Q: A methionine on one strand of the target, an acyl-CoA thioesterase, lies against a helical minibinder of 76 residues. How does the pairing respond to replacements in the binder?

Target, possibly one domain of the enzyme: MHLHQVRVYYEDTDAGGIVYYANYLKFMERARTEWLRELGFEQDTLMEQSIAFVVKHVEMHNYAPARFNQLLSIETRVVELKGASMTFQQIIKNEQGVTLVSGDIKVACVDLAVMKPKRLPRTLLGEISRVI

Starting binder: QSEEDARSLKEFRAFIELVRKKEATEEDLKRMARELRDFLRRMRERGEISEEDREILHEAIRSLFRAVREYFRRNQ

Computed backbone of the complex, before any changes:
Amino acid sequence: MHLHQVRVYYEDTDAGGIVYYANYLKFMERARTEWLRELGFEQDTLMEQSIAFVVKHVEMHNYAPARFNQLLSIETRVVELKGASMTFQQIIKNEQGVTLVSGDIKVACVDLAVMKPKRLPRTLLGEISRVI
Amino acid sequence: QSEEDARSLKEFRAFIELVRKKEATEEDLKRMARELRDFLRRMRERGEISEEDREILHEAIRSLFRAVREYFRRNQ
């Protein structure tokens, strides 16, 4: 499980200080990006291999709103791993540990040079297998 | 090598504009992915790039990811 923290800024919220729904997806994407970075897969490294991860499916549940100035914790874990795809479970909690949002996000590994699915890098599969 | 890099940066700027206009085709995406790959491999060997060129590179990468995401959303 990976933990990423995000402070809610005014720009993330509506006039009432409530986070816009679409911004939860952005927070989750940042968390996945940092998860990959910690495994040694930064954007430059991926681009040198013509690799991108594209979201194929998102299922999200909103339980309670996040508000301006809260420090959110985004928990990220891989719940399904296939040859060319993986499914993340991501949970956003407030400082009290209350679950605000959950999401299941399926991403596919794509070879950008031909725009086709590509097998996950063997080294990435090895790192993910060690931590799940 | 310097001439290759200048050509690549020119192509990055053109691609960024294609994506902004929503005119980038699948072939544009493939071509840009290959150009970015080759440029980054050259940069790794030199180790240094000007801040201006770095900005162009990062914007091209962001534009490519945005366009790729939209491509797969429409065609899946």

A: That methionine is the target's M115, and the binder's second and third helices cover the site around it. All structures and outcomes here are computed, and none is measured in an experiment. Each design is compared with the baseline, the best one so far.

Q: What about A to I at position 33, L to I at position 36 and L to I at position 40, in the second helix?

A: A33 touches the target's L112, L36 its M47, and L40 its M47 and E48. The prediction is level, so the baseline stays. I33 adds the target's M47 and I40 its D44, but the binder's L29 and K30 lose contacts, perhaps offsetting the gains.

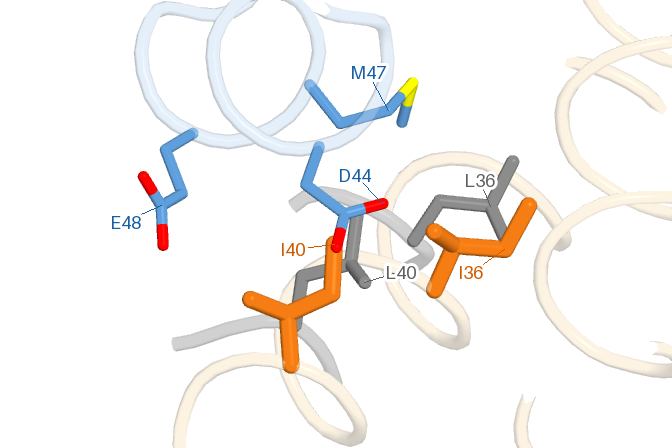
L to I at positions 36 and 40 by the target's D44, M47 and E48, with old side chains gray, new ones orange and target residues blue. These views use one predicted model apiece and draw its polar contacts as dashes; only those that persist from model to model count as bonds in the text.

Q: And K to I at position 30 with I to M at position 61?

A: K30 lies against the target's A113, V114 and M115, while I61, in the third helix, grazes its Q43, D44 and M47. This design comes out ahead in the prediction and becomes the baseline. I30 keeps the same nonpolar partners, and M61 settles against the target's M47. Better hydrophobic packing is plausible, though neither replacement is isolated.

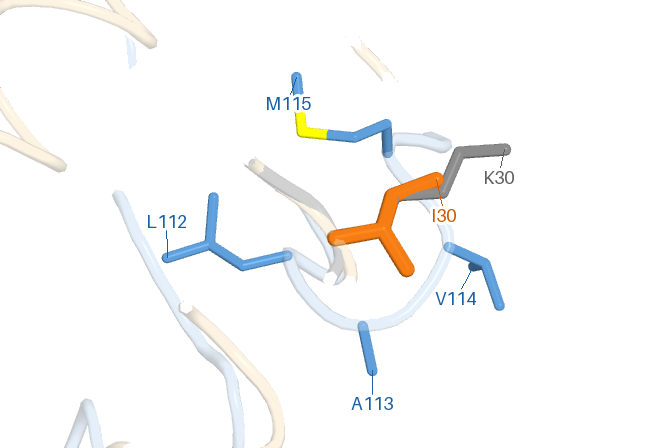
K to I at position 30 beside the target's A113, V114 and M115.

Q: Suppose we take E to D at position 27, I to K at position 30 and R to K at position 69?

A: E27 has no steady contact, I30 covers the target's A113 to M115, and R69 forms a salt bridge with its E29. Expected affinity is about unchanged, and the baseline stands. K30 and K69 preserve those interactions, and D27 stays clear. Tolerance of lysine at 30 hints that M61 mattered more in the earlier gain.

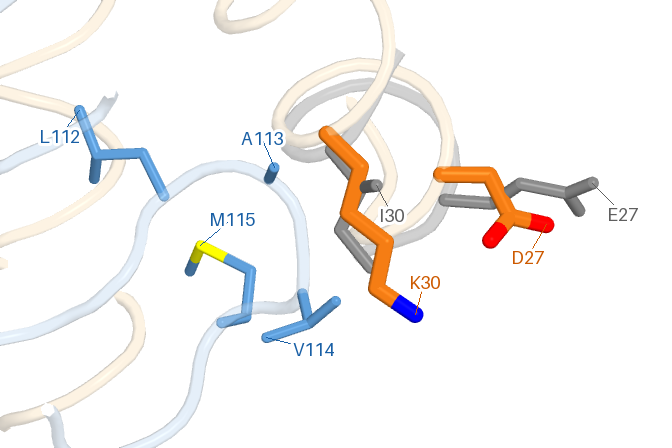
I to K at position 30 and E to D at position 27, with the target's L112 to M115.

Q: What does F to L at position 65 do?

A: F65, in the third helix, rests on the target's M47 and A52. The replacement is expected to enhance affinity and is carried forward. L65 keeps only M47, while the binder's M61 gains the target's D44. The smaller side chain may let the helix seat more comfortably.

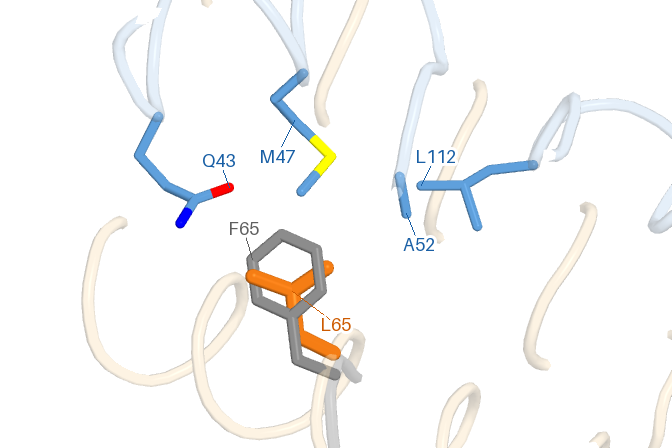
F to L at position 65 near the target's M47 and A52.

Q: How about R to A at position 69?

A: R69 pairs with the target's E29. The design comes out even in the prediction and is not kept. A69 and the binder's V68 now touch the target's V54, while some contacts elsewhere lapse. The salt bridge seems dispensable, perhaps because new packing compensates.

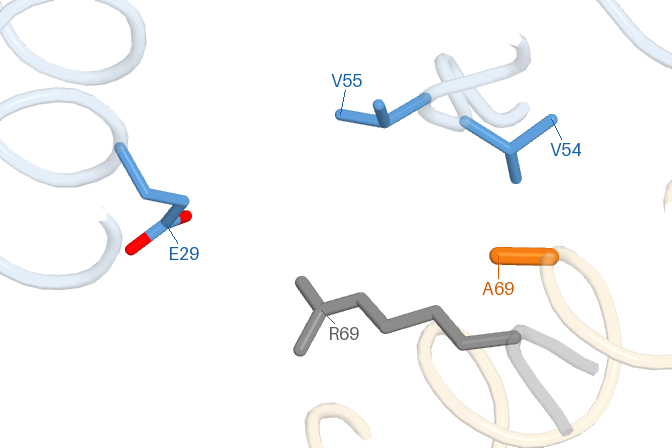
R to A at position 69 with the target's E29 and V54.

Q: And L to I at position 29?

A: The binder's L29 leans on the target's M115. Isoleucine comes out behind in the prediction, leaving the baseline in place. It still touches M115, but the binder's V68 loses that residue and L36 loses the target's M47. Branching close to the backbone may disturb how the helices sit.

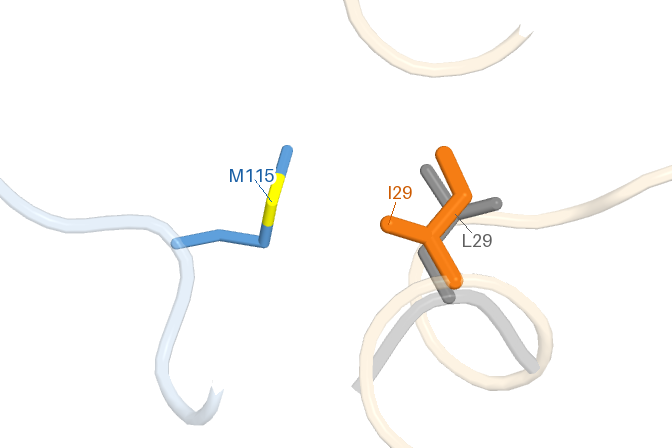
L to I at position 29 against the target's M115.

Q: Take Y to A at position 71, F to I at position 72 and Q to L at position 76.

A: Y71 touches the target's M115, F72 its V54, V110 and M115, and the terminal Q76 brushes its V55 and K56. This set is expected to reduce affinity greatly and is dropped. A71 hardly reaches M115, I72 keeps only the valines, and L76 has no steady partner. Uncovering the methionine is a likely cause.

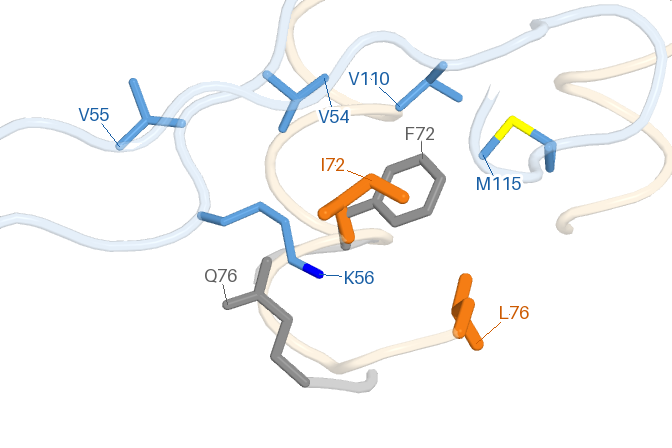
F to I at position 72 and Q to L at position 76, with the target's V54, K56, V110 and M115.

Q: What happens with M to Y at position 61 and L to I at position 64?

A: M61 meets the target's Q43, D44 and M47, and L64 also meets M47. The pair comes out far behind in the prediction and is set aside. Y61 keeps M47 and hydrogen-bonds to the backbone of the target's I51, but I64 shifts to its L112 and the binder's L65 loses M47. The new bond probably cannot repay that disrupted packing.

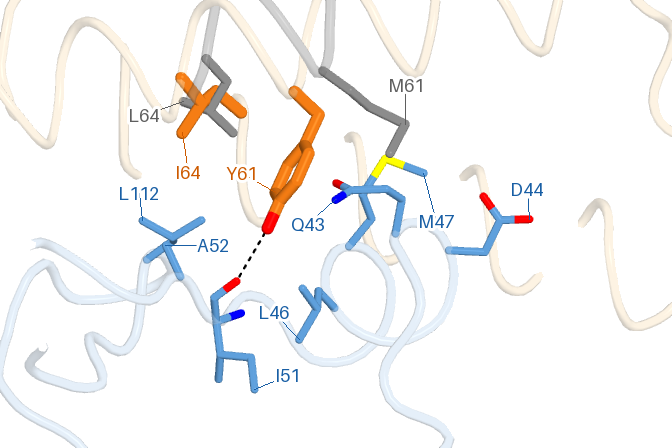
M to Y at position 61 and L to I at position 64 near the target's M47, I51 and L112.

Q: Consider L to F at position 36, R to V at position 69 and F to I at position 72.

A: L36 touches the target's M47, R69 its E29, and F72 its V54, V110 and M115. Together the replacements are expected to reduce affinity, so the baseline holds. F36 retains M47, V69 trades the salt bridge for V54, and I72 keeps only V110. Since alanine at 69 is tolerated, the lost ring at 72 is a suspect, though F36 could contribute.

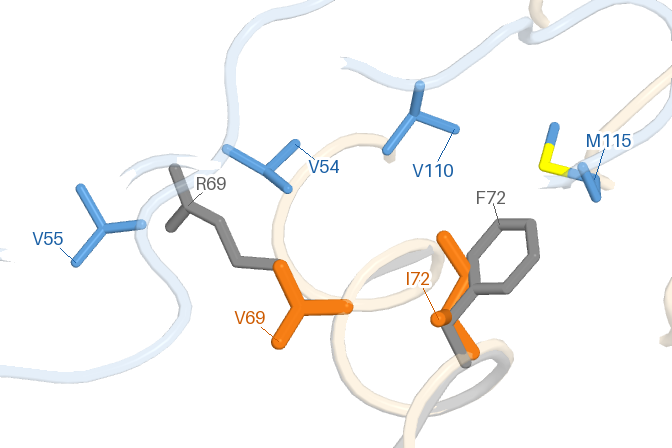
F to I at position 72 and R to V at position 69 by the target's V54, V110 and M115, with the old binder overlaid on the new pose.

Q: What of A to V at position 33, F to Y at position 72 and Q to V at position 76?

A: A33 sits on the target's L112, F72 spans its V54, V110 and M115, and Q76 skims its V55 and K56. In the prediction this design comes out far behind, and it is discarded. The binder cannot be placed reliably, so there are no new contacts to explain why.

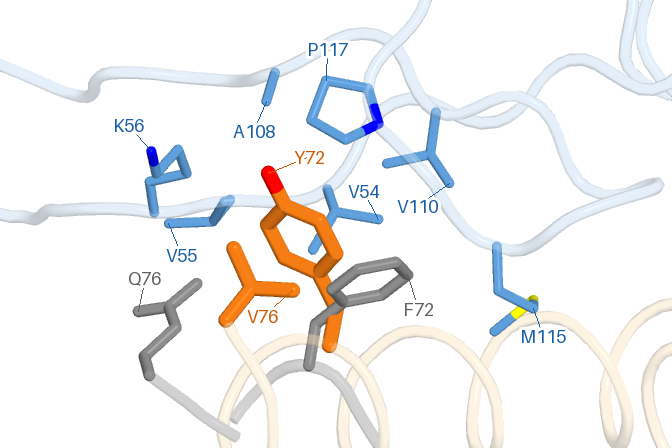
F to Y at position 72 and Q to V at position 76, with the target's V54, K56, V110 and M115.

Q: And M to Q at position 61, L to F at position 65 and F to Y at position 72?

A: M61 contacts the target's Q43, D44 and M47, L65 its M47, and F72 its V54, V110 and M115. The combination is expected to reduce affinity and is not adopted. Q61 hydrogen-bonds to D44 but leaves M47, and F65 regains the target's A52. Y72 keeps its partners and bonds to the M115 backbone. Undoing the favorable L65 and losing packing at 61 may outweigh both bonds.

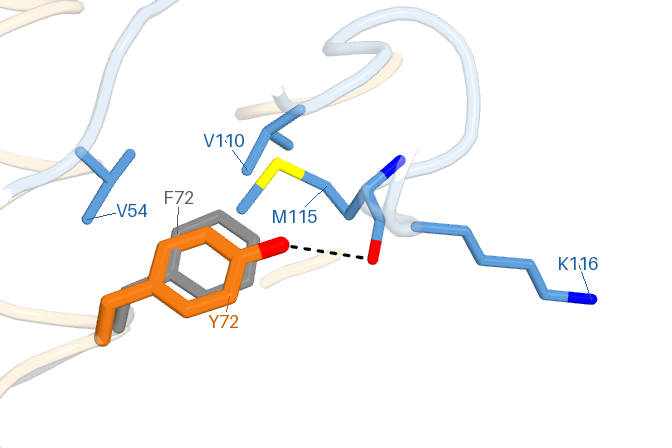
F to Y at position 72 among the target's V54, V110, M115 and K116.

Q: How does R to I at position 34 fare?

A: R34 touches the target's A113 and hydrogen-bonds to its backbone. No real change in affinity is expected, and the baseline remains. I34 only grazes A113, so that bond appears to contribute little.

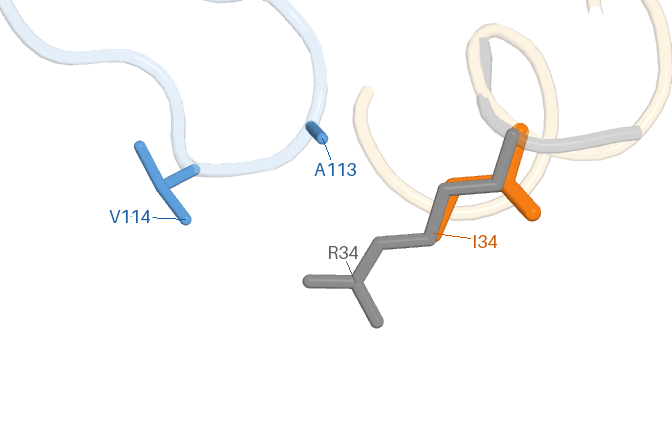
R to I at position 34 beside the target's A113 and V114.

Q: What about R to E at position 37, R to H at position 41 and F to N at position 72?

A: R37 lies against the target's E48, R41 bonds to that residue's backbone, and F72 covers its V54, V110 and M115. A large reduction in affinity is expected, and the design is dropped. No dependable pose emerges. An acid near the target's glutamate and a polar group on its hydrophobic patch could each be responsible.

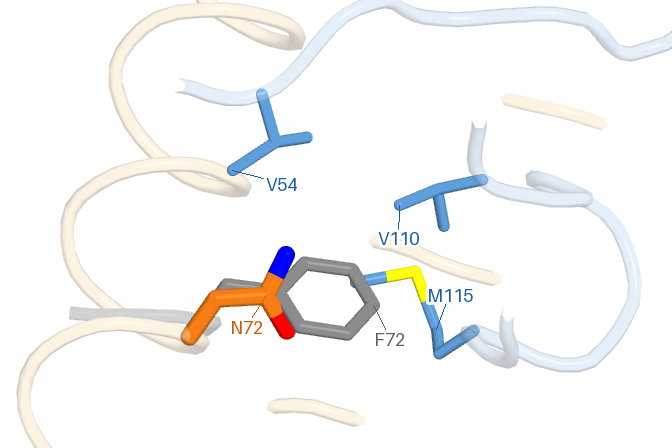
F to N at position 72 with the target's V54, V110 and M115.

Q: Take V to A at position 19, E to K at position 26 and I to L at position 56.

A: V19, in the first helix, and I56, in the third, have no steady target contact, while E26 touches the target's M115. The design comes out ahead in the prediction and is the new baseline. K26 still touches M115, and the other two stay away. The contacts do not explain the gain.

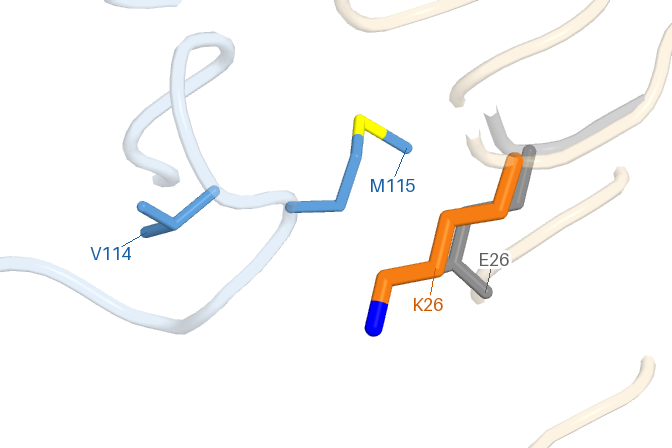
E to K at position 26 near the target's V114 and M115.

Q: And E to A at position 52?

A: The binder's E52, in the third helix, has no lasting partner on the target. The prediction is a tie, so the baseline is retained. Alanine makes no contact either, which probably explains the indifference.

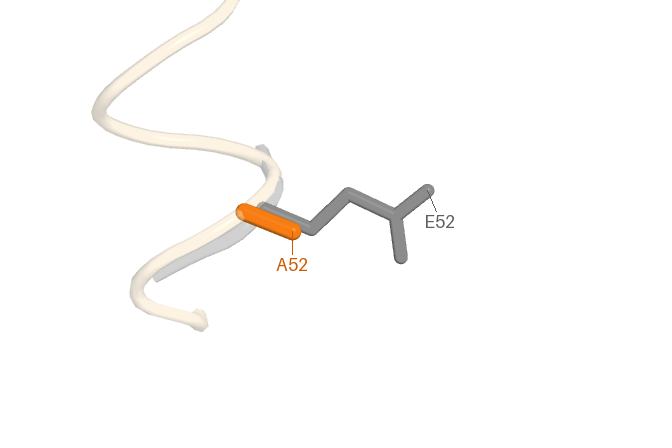
E to A at position 52, with no target residue close enough to draw.

Q: What about E to S at position 48?

A: The binder's own E48 sits in a loop, clear of the target. Expected affinity stays about the same, as does the baseline. Serine likewise appears too distant to matter.

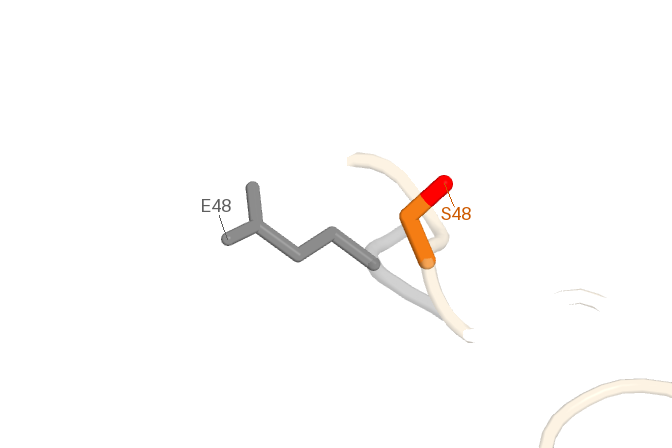
E to S at position 48, with no target residue near enough to show.

Q: Suppose V to K at position 68 comes with Y to L at position 71?

A: V68 touches the target's L112 and M115, and Y71 its M115. This pair is expected to reduce affinity sharply and is left out. K68 keeps L112 and bonds to the backbone of the target's F53 but loses M115, which L71 scarcely reaches. A charge in a nonpolar patch and thinner cover over the methionine are both plausible costs.

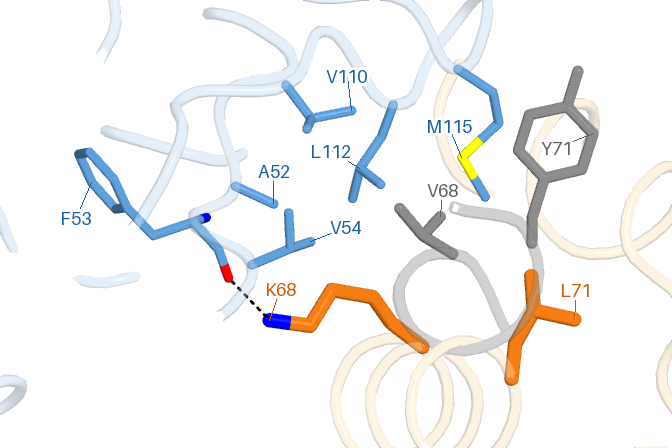
V to K at position 68 and Y to L at position 71 near the target's F53, L112 and M115.

Q: And L to M at position 29 with E to A at position 55?

A: The binder's L29 touches the target's M115, and E55 has no steady contact. The design comes out level in the prediction, so the baseline stays. M29 keeps M115 and A55 remains clear. Like leucine and unlike isoleucine, methionine is unbranched next to the backbone, which may be why it fits.

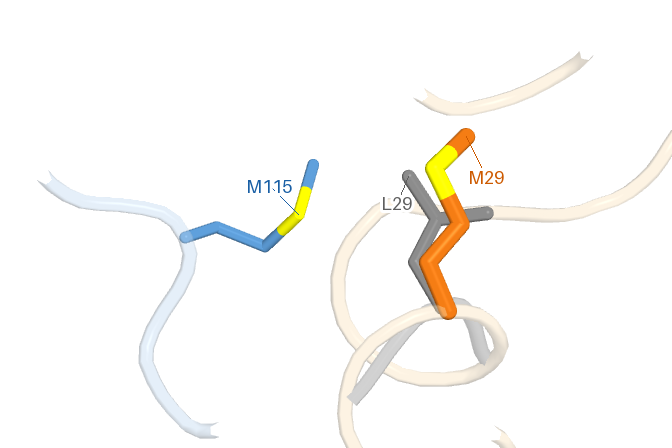
L to M at position 29 against the target's M115.

Q: Which design is best overall?

A: The one carrying A19, K26, I30, L56, M61 and L65. It comes out far ahead of the start in the prediction, with a confidently modelled interface.

Its sequence: QSEEDARSLKEFRAFIELARKKEATKEDLIRMARELRDFLRRMRERGEISEEDRELLHEAMRSLLRAVREYFRRNQ

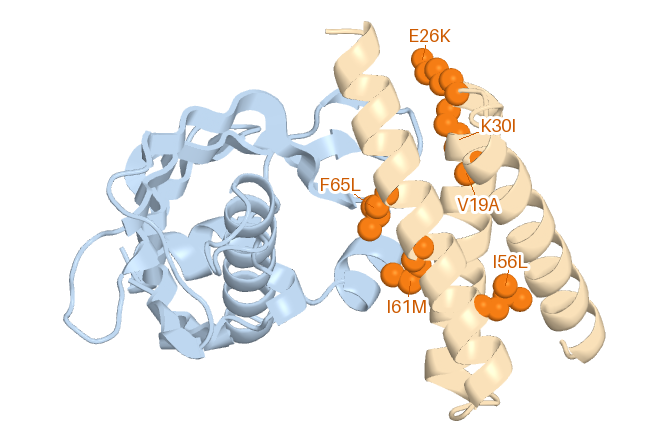
The final complex, with the target pale blue, the binder pale orange and side chains that differ from the start as orange spheres.

Q: What does this target want from a binder?

A: The predictions favor nonpolar packing around two target methionines. Around M115 and its neighbors V54, V110 and L112, they favor leucine or methionine at binder position 29, valine at 68 and the aromatic Y71 and F72. Around the target's M47, they favor methionine at 61 and leucine at 64 and 65, supported by aliphatic residues at 36 and 40. The binder's R37, R41 and R44 remain beside the target's E48, though none is varied alone, while the polar interactions at 34 and 69 appear optional.

The predictions argue against isoleucine at 29 and phenylalanine at 65. On evidence from combined replacements, they also disfavor shrinking the rings at 71 and 72, a charge at 68, and exchanging close packing for a hydrogen bond at 61.